The target is bacterial pantothenate synthetase: MRMLLNIRIPNEPFNALVRDGTAGQVVGQILEEIKPEAVYFTEQNGRRGAVLVVDIDSASSIPALAEPWFLKFNADCEVRIAMLPEDLMKAGLDKLGAKWK

The starting antibody Fv, with heavy chain (HC) and light chain (LC) each numbered sequentially: VH: QVQLVESGGGVVRPGRSLRLSCAASGFTFSSYEMNWVRQAPGKGLEWVAYIRAYSGEKYYRDSVKGRFTISRDDSKNTLYLQMNSLRTEDTAVYYCARSNYTPGRVRMRPDDKEVWGLGTTVTVSS VL: DIVMTQSPLSLSVTPGEPASISCRSSQSVSSSFALSLVDWYLQKPGHSPQLLIYLAMLRESGVPDRFSGSGSGTEYTLKISRVEAEDVGVYYCMQNLEESRTFGQGTKLEIK

Here is the predicted structure of the unmutated complex.
Amino acid sequence: MRMLLNIRIPNEPFNALVRDGTAGQVVGQILEEIKPEAVYFTEQNGRRGAVLVVDIDSASSIPALAEPWFLKFNADCEVRIAMLPEDLMKAGLDKLGAKWK
Amino acid sequence: QVQLVESGGGVVRPGRSLRLSCAASGFTFSSYEMNWVRQAPGKGLEWVAYIRAYSGEKYYRDSVKGRFTISRDDSKNTLYLQMNSLRTEDTAVYYCARSNYTPGRVRMRPDDKEVWGLGTTVTVSS
Amino acid sequence: DIVMTQSPLSLSVTPGEPASISCRSSQSVSSSFALSLVDWYLQKPGHSPQLLIYLAMLRESGVPDRFSGSGSGTEYTLKISRVEAEDVGVYYCMQNLEESRTFGQGTKLEIK
């Protein structure tokens, strides 16, 4: 099941890590551990952010994906289900449309 | 299996043109950034050009800008390099490469790893 | 263009010993997330180049963990914890910013 992990990082402690030159190493260590399908870097309202595309087997996998960001950066994490076109096709929208006329 | 096969190299005189092709297979070609990189005999690597997926935005090294054109045909899974006004300093092995990331997006699946072809040789001499 | 300067340009190493290759950029290549857009390549004799490390520190799939990358700002390092005979070749750093991509000069690694 694909999910989007939306991450917002407060300025501290991230700025302290930038000033001492280690922020990139910490981010890279998390990405190497998590191994997301893809990462998109975004910035929102003057804060650093990213969206990770992850493929998980169950909800019990979510804490392992979010905890590094919580513990290293005091980040906010939001999780959303993401569907592929194939997932929508399997849902049978034509049958559902007929059923709920 | 991901595979890139370059062709179209040869021996030409200065001022002539060549068109290189890179046939791609084993992946969704239309979704990847593609590169041309060259290496003169006994020299280091030199990036030549790349083309983005989707937008098709193109970038060139300064020494080839205006002479070379990178293009892609997603329906044929083929990358091209049109080389006009060739000079002796363009003599090199030309590699086709599939990138795994852009500055704004990083792909980290093993299937998305960077892949290079074996190269095609271009010789420009009098 | 951003100039990438490698040091040393040649390195002779006893098998099993560590090796270190430096790369300096003429300007910062760090992203907004503090990741650096620096890649490391190995070209083995008679082969096409292969990506080892991307974004300064991430190992490409299939690359042994004896290879590691580090650095920030303008200074980057590739380390090999224990050199093996298969590690012989020329190592290149590259900056991977939009509109400009440049390789370092290369570092030839040989076995003593």

All structures and binding effects described here are computed, not measured.

Step 1 mutates HC Pro103 to Ile and HC Arg105 to Phe. Predicted affinity falls far below that of the starting sequence, which remains the working design. Pro103 only grazes target Phe41, while Arg105 rests against target Tyr40. The variant has no reliable bound structure, so the loss cannot be traced to either mutation.

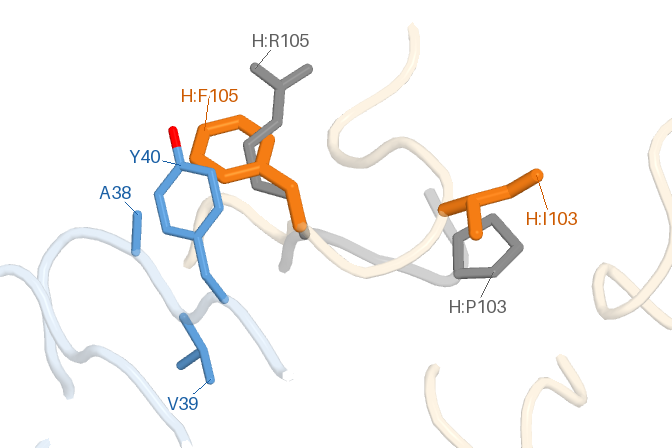
HC Pro103 to Ile and HC Arg105 to Phe near target Ala38, Val39 and Tyr40, with old side chains gray, new ones orange and target residues blue. Dashes in these pictures mark polar contacts in a single prediction; the description keeps to bonds found in a majority of the models.

Step 2 changes HC Arg105 to Val and HC Arg109 to Lys. With both, the complex is expected to be less stable, and the pair is dropped. Arg105 lies against target Tyr40, and Arg109 forms a salt bridge with target Glu37, close to the like-charged target Arg2. Lysine conserves the charge, but the variant's placement is too uncertain to show which contacts survive.

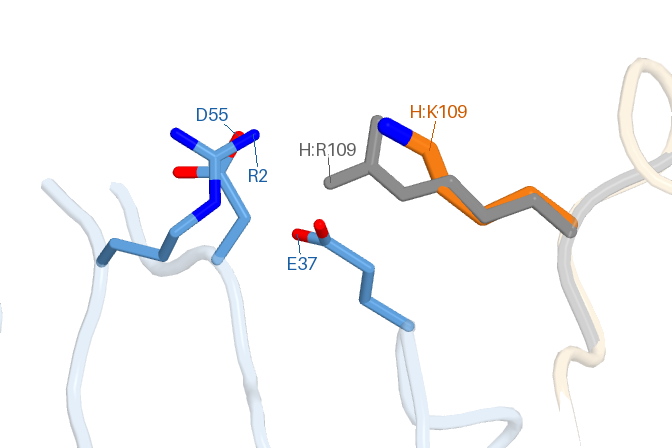
HC Arg109 to Lys beside target Arg2, Glu37 and Asp55.

Step 3 mutates HC Gly104 to Tyr and HC Arg105 to Met. Modelled binding moves upward, and both enter the working design. Position 104 keeps its backbone hydrogen bond to target Phe41, and Met105 takes over the contact with target Tyr40. Methionine may suit that aromatic ring, but the unchanged contacts neither explain the gain nor assign it.

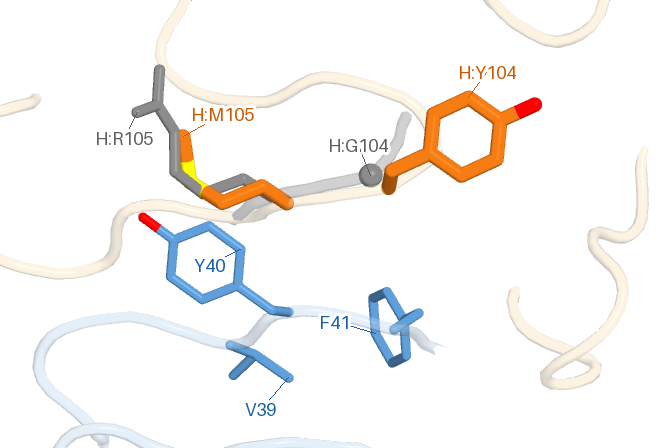
HC Gly104 to Tyr and HC Arg105 to Met along target Val39, Tyr40 and Phe41.

Step 4 changes LC Ser32 to Arg and LC Phe33 to Asn. The predicted consequence for complex formation is a large loss, and neither is kept. Ser32 merely brushes target Arg48, whereas Phe33 nestles among target Ile9, Val27, Phe41, Arg48, Gly49 and Ala50. A small amide plausibly suits this largely nonpolar site poorly, although the variant cannot be placed confidently and Arg32 may contribute.

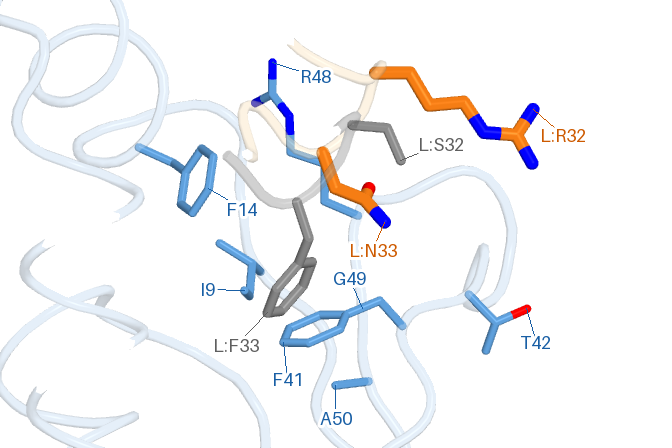
LC Ser32 to Arg and LC Phe33 to Asn near target Ile9, Phe41, Arg48 and Gly49.

Step 5 sets HC Val106 to Leu and LC Leu35 to Ser against the working design. The computed advantage goes to the working design by a wide margin. Val106 hydrogen-bonds backbone to backbone with target Val39 and touches target Phe41, while Leu35 contacts target Gly24, Val27 and Phe41. Serine would remove nonpolar bulk, but no dependable complex emerges, and the two effects cannot be separated.

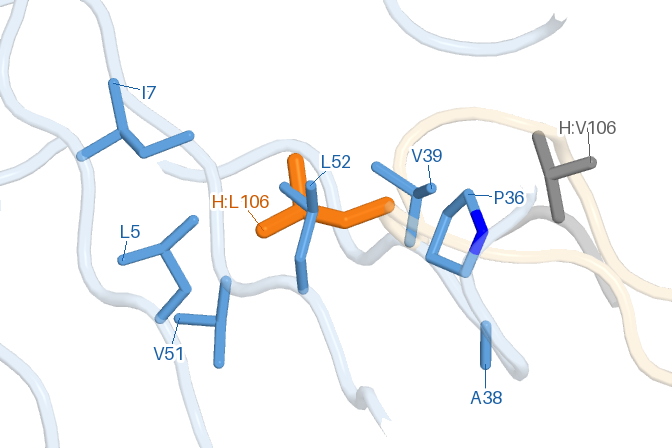
HC Val106 to Leu, superimposed on the working design's pose, near target Pro36, Ala38 and Val39.

Step 6 mutates LC Leu58 to Glu. Its predicted affinity trails far behind that of the working design, so leucine stays. Leu58 lies on a target helix at Gly28 and Glu32. The new contacts are uncertain, but a carboxylate here would probably repel target Glu32 while giving up nonpolar packing.

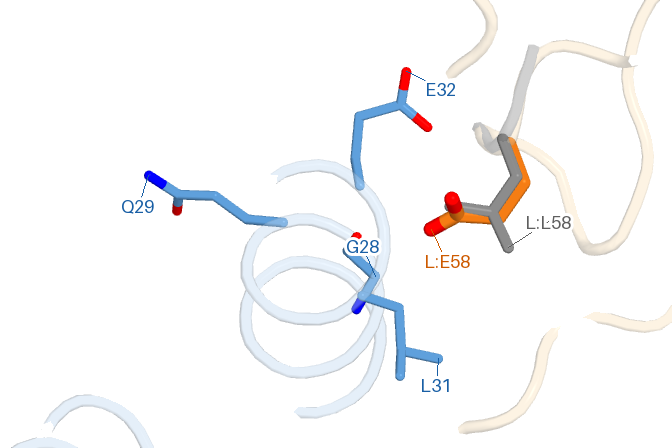
LC Leu58 to Glu, superimposed on the working design's pose, facing target Gly28 and Glu32.

Step 7 changes LC Phe33 to Met. The complex is expected to become more stable, and Met33 is carried forward. It retains the ring's contacts with target Ile9, Val27, Phe41, Arg48 and Gly49, losing that with target Ala50. Since it gains no partner, the benefit may come from a flexible nonpolar chain fitting the site more comfortably.

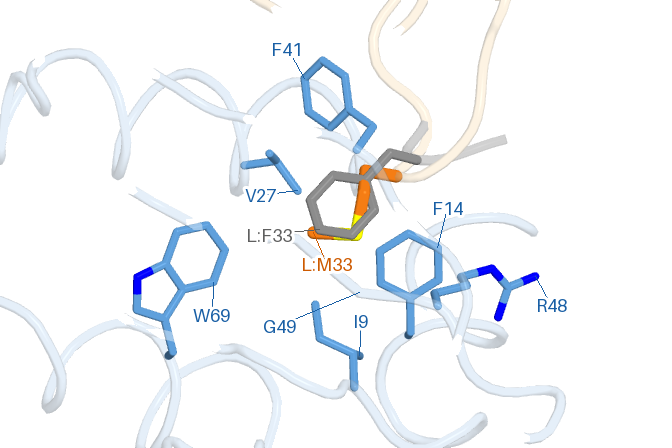
LC Phe33 to Met among target Ile9, Val27, Phe41, Arg48 and Gly49.

Step 8 mutates LC Ser31 to Asn and LC Met57 to Gln. Modelled binding rises, and the working design adopts both. Ser31 has no persistent contact, whereas Asn31 lightly touches target Phe41. Met57 lies against target Gln25, Gly28 and Gln29; Gln57 loses the last of these but hydrogen-bonds to the backbone of target Gln25. Either mutation, or both, could supply the gain.

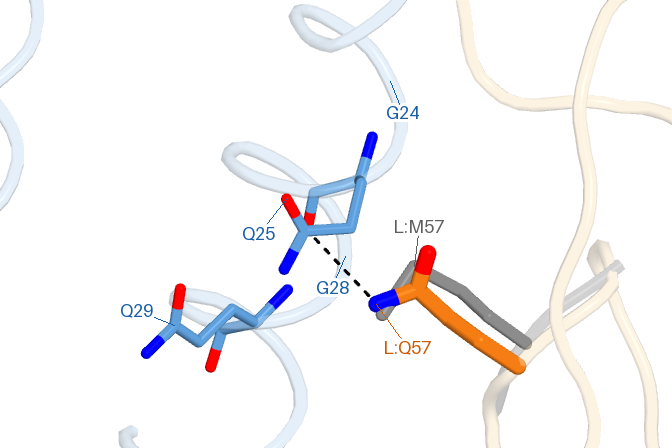
LC Met57 to Gln beside target Gly24, Gln25, Gly28 and Gln29.

Step 9 changes HC Val106 to Ile. It makes essentially no predicted difference to complex formation, and valine is retained. Both residues form the backbone hydrogen bond with target Val39 and touch target Phe41, suggesting that the extra carbon is tolerated but adds little.

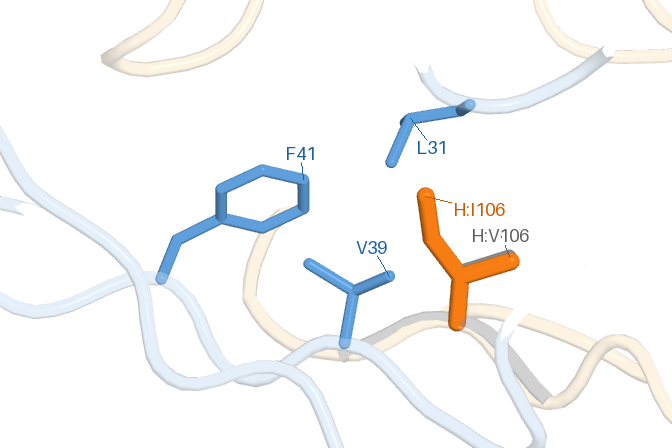
HC Val106 to Ile near target Leu31, Val39 and Phe41.

Step 10 tests LC Asn31 to Val. The working design holds the advantage in computed binding and is kept. Valine loses asparagine's light touch on target Phe41 and finds no stable partner. This suggests that Asn31 is useful, though so faint a contact is an incomplete explanation.

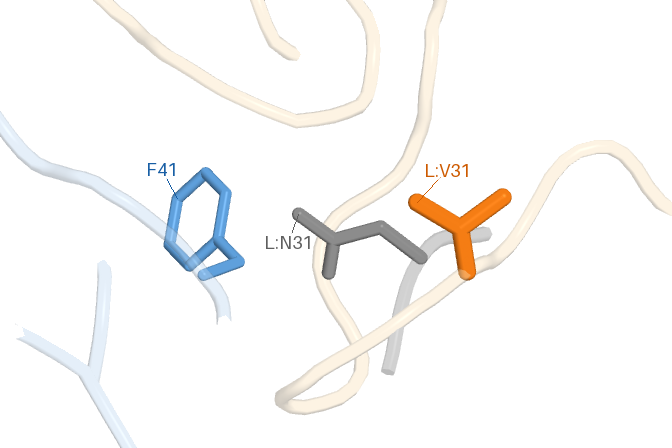
LC Asn31 to Val with target Phe41.

Step 11 mutates HC Arg109 to Gly and LC Ser32 to Asn. Predicted affinity trails that of the working design, and both are discarded. Gly109 replaces arginine's packing against target Glu37 with a backbone hydrogen bond to it. Asn32 trades glancing contacts with target Phe41 and Arg48 for a hydrogen bond to the backbone of target Gly49. Lost packing or a floppier loop may outweigh the new bonds.

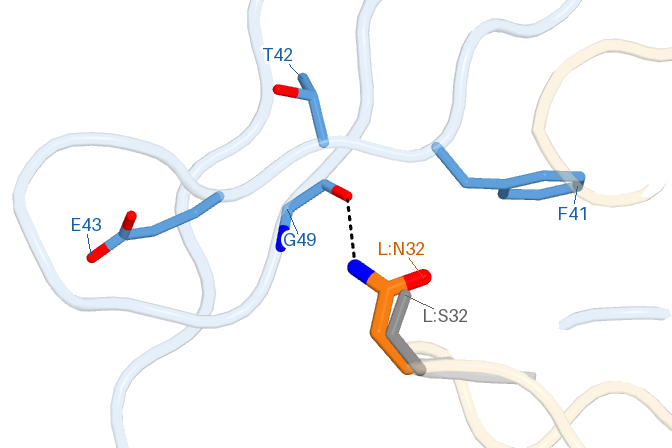
LC Ser32 to Asn near target Phe41, Thr42, Glu43 and Gly49.

Step 12 changes HC Met108 to Trp and LC Ser32 to Gln. The resulting complex is expected to be much less stable, and neither is adopted. Trp108 keeps methionine's contacts with target Leu31, Pro36 and Glu37, reaches target Val39 and hydrogen-bonds to target Glu32. Position 32, previously marginal, gains packing against target Glu43 and a backbone hydrogen bond with target Arg48. However, LC Gln57 and LC Leu58 both lose contact with target Gly28, so the added bulk may shift the binder against that helix.

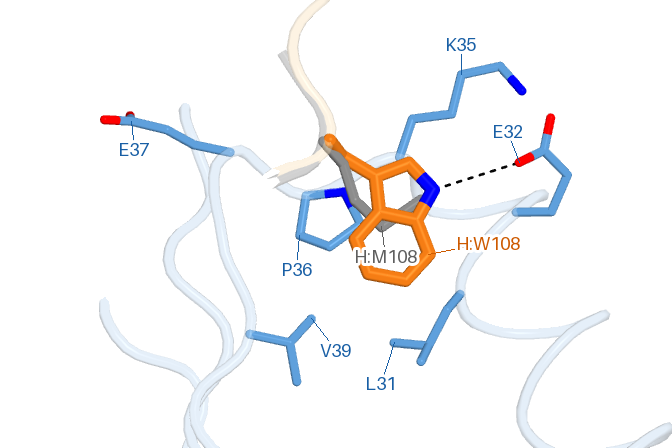
HC Met108 to Trp among target Leu31, Glu32, Pro36, Glu37 and Val39.

Step 13 mutates LC Gln57 to Phe. Modelled binding moves downward, so glutamine stays. The ring still touches target Gly28 but loses both the packing and the hydrogen bond with target Gln25. A side chain able to bond to the helix backbone appears more valuable here than aromatic surface.

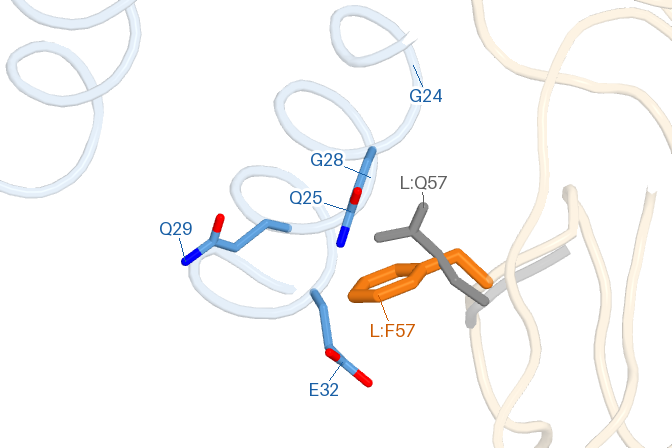
LC Gln57 to Phe facing target Gln25, Gly28, Gln29 and Glu32.

Step 14 changes HC Arg109 to Phe and LC Leu35 to Ile. The predicted effect on complex formation is a large loss, leaving the working design unchanged. Arg109 leans on target Glu37, and Leu35 on target Val27 and Phe41. An aromatic ring beside the acid, or branching nearer the backbone at position 35, could be costly, but there is no trustworthy bound structure to decide.

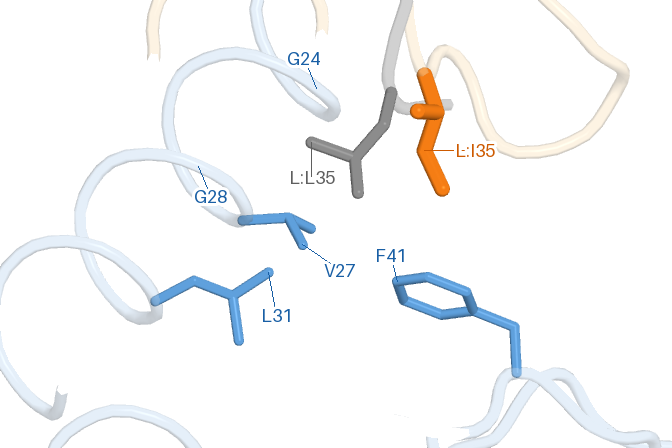
LC Leu35 to Ile, superimposed on the working design's pose, near target Val27, Leu31 and Phe41.

Step 15 tests LC Gln57 to Arg. Computed binding strongly favors the working design, which is retained. Glutamine fits against target Gln25 and Gly28, where the longer, charged arginine may be hard to accommodate despite its hydrogen-bond donors. This reading is tentative because the variant's position on the target is unresolved.

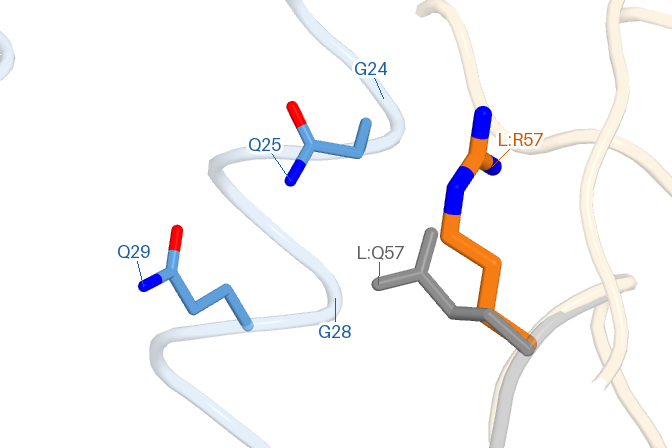
LC Gln57 to Arg, superimposed on the working design's pose, beside target Gln25 and Gly28.

Step 16 mutates LC Leu35 to Met. Predicted affinity roughly equals that of the working design, which keeps leucine. Methionine preserves the contacts with target Val27 and Phe41 and also reaches target Leu31. This nonpolar patch seems to accept either side chain, with no evident reward for the extra contact.

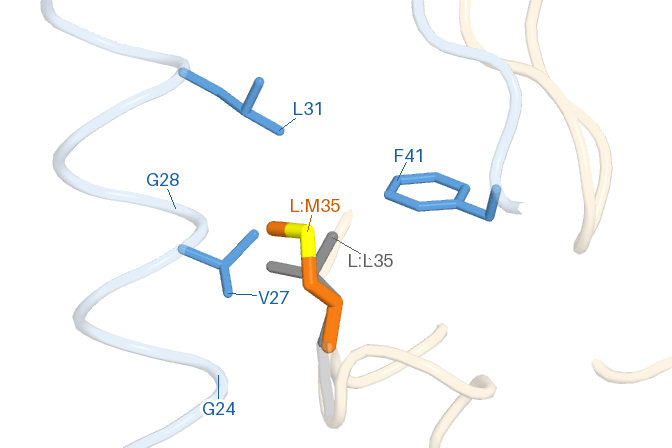
LC Leu35 to Met among target Val27, Leu31 and Phe41.

Step 17 changes HC Met105 to Glu and LC Gln57 to Phe. The complex is expected to be less stable, and the pair is set aside. Glu105 stays against target Tyr40 and adds a hydrogen bond to it. Phe57 now touches target Gly24 and Gln25 but loses the Gly28 contact and the bond to the helix backbone. Since Phe57 alone is also unfavorable, it may account for the loss, leaving the effect of Glu105 unclear.

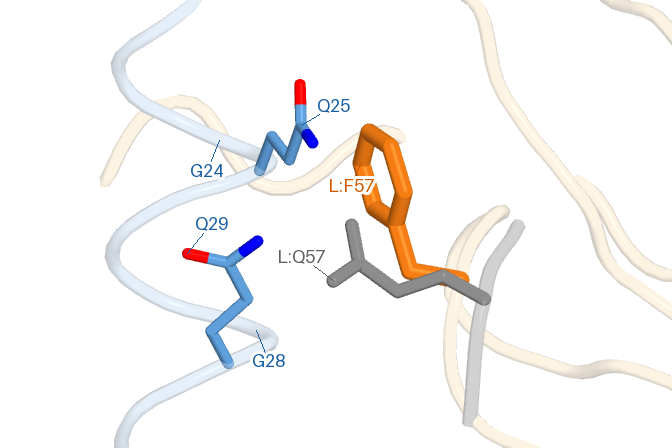
LC Gln57 to Phe near target Gly24, Gln25, Gly28 and Gln29.

The best design overall, reached at step 8, carries HC Tyr104, HC Met105, LC Asn31, LC Met33 and LC Gln57. It is predicted to bind far better than the start, with moderate confidence in its modelled interface.

Its sequence: VH: QVQLVESGGGVVRPGRSLRLSCAASGFTFSSYEMNWVRQAPGKGLEWVAYIRAYSGEKYYRDSVKGRFTISRDDSKNTLYLQMNSLRTEDTAVYYCARSNYTPYMVRMRPDDKEVWGLGTTVTVSS VL: DIVMTQSPLSLSVTPGEPASISCRSSQSVSNSMALSLVDWYLQKPGHSPQLLIYLAQLRESGVPDRFSGSGSGTEYTLKISRVEAEDVGVYYCMQNLEESRTFGQGTKLEIK

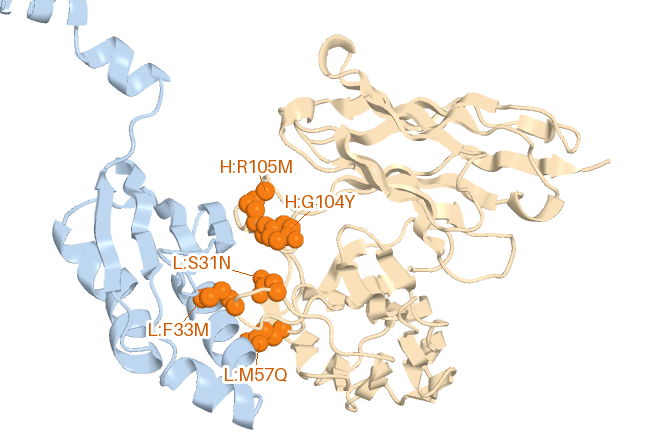
The whole final complex, with the target pale blue, the binder pale orange and side chains that differ from the start as orange spheres.

The predictions favor an HC loop whose positions 104, 106 and 108 pair through their backbones with target strand residues Phe41, Val39 and Glu37. Tyr104 and Met105 are favored as a pair, the latter against target Tyr40. Position 106 accepts Val or Ile, Met108 covers target Leu31 and Pro36, and Arg109 rests on target Glu37.

On the LC, they favor nonpolar side chains around target Phe41: flexible Met at 33 and Leu or Met at 35, with the unvaried Ala34 against target Phe14 and Ala23. Asn is preferred to Val at 31. Along the target helix, they favor a neutral hydrogen-bonding Gln at 57 and Leu at 58.

They disfavor Glu at LC 58 and Phe or Arg at LC 57. Small polar residues at LC 33 or 35, Ile at LC 35, Trp at HC 108 and replacements of HC Arg109 or LC Ser32 also warrant caution, although that evidence comes only from paired mutations. Added hydrogen bonds do not reliably improve predicted binding when existing packing is lost.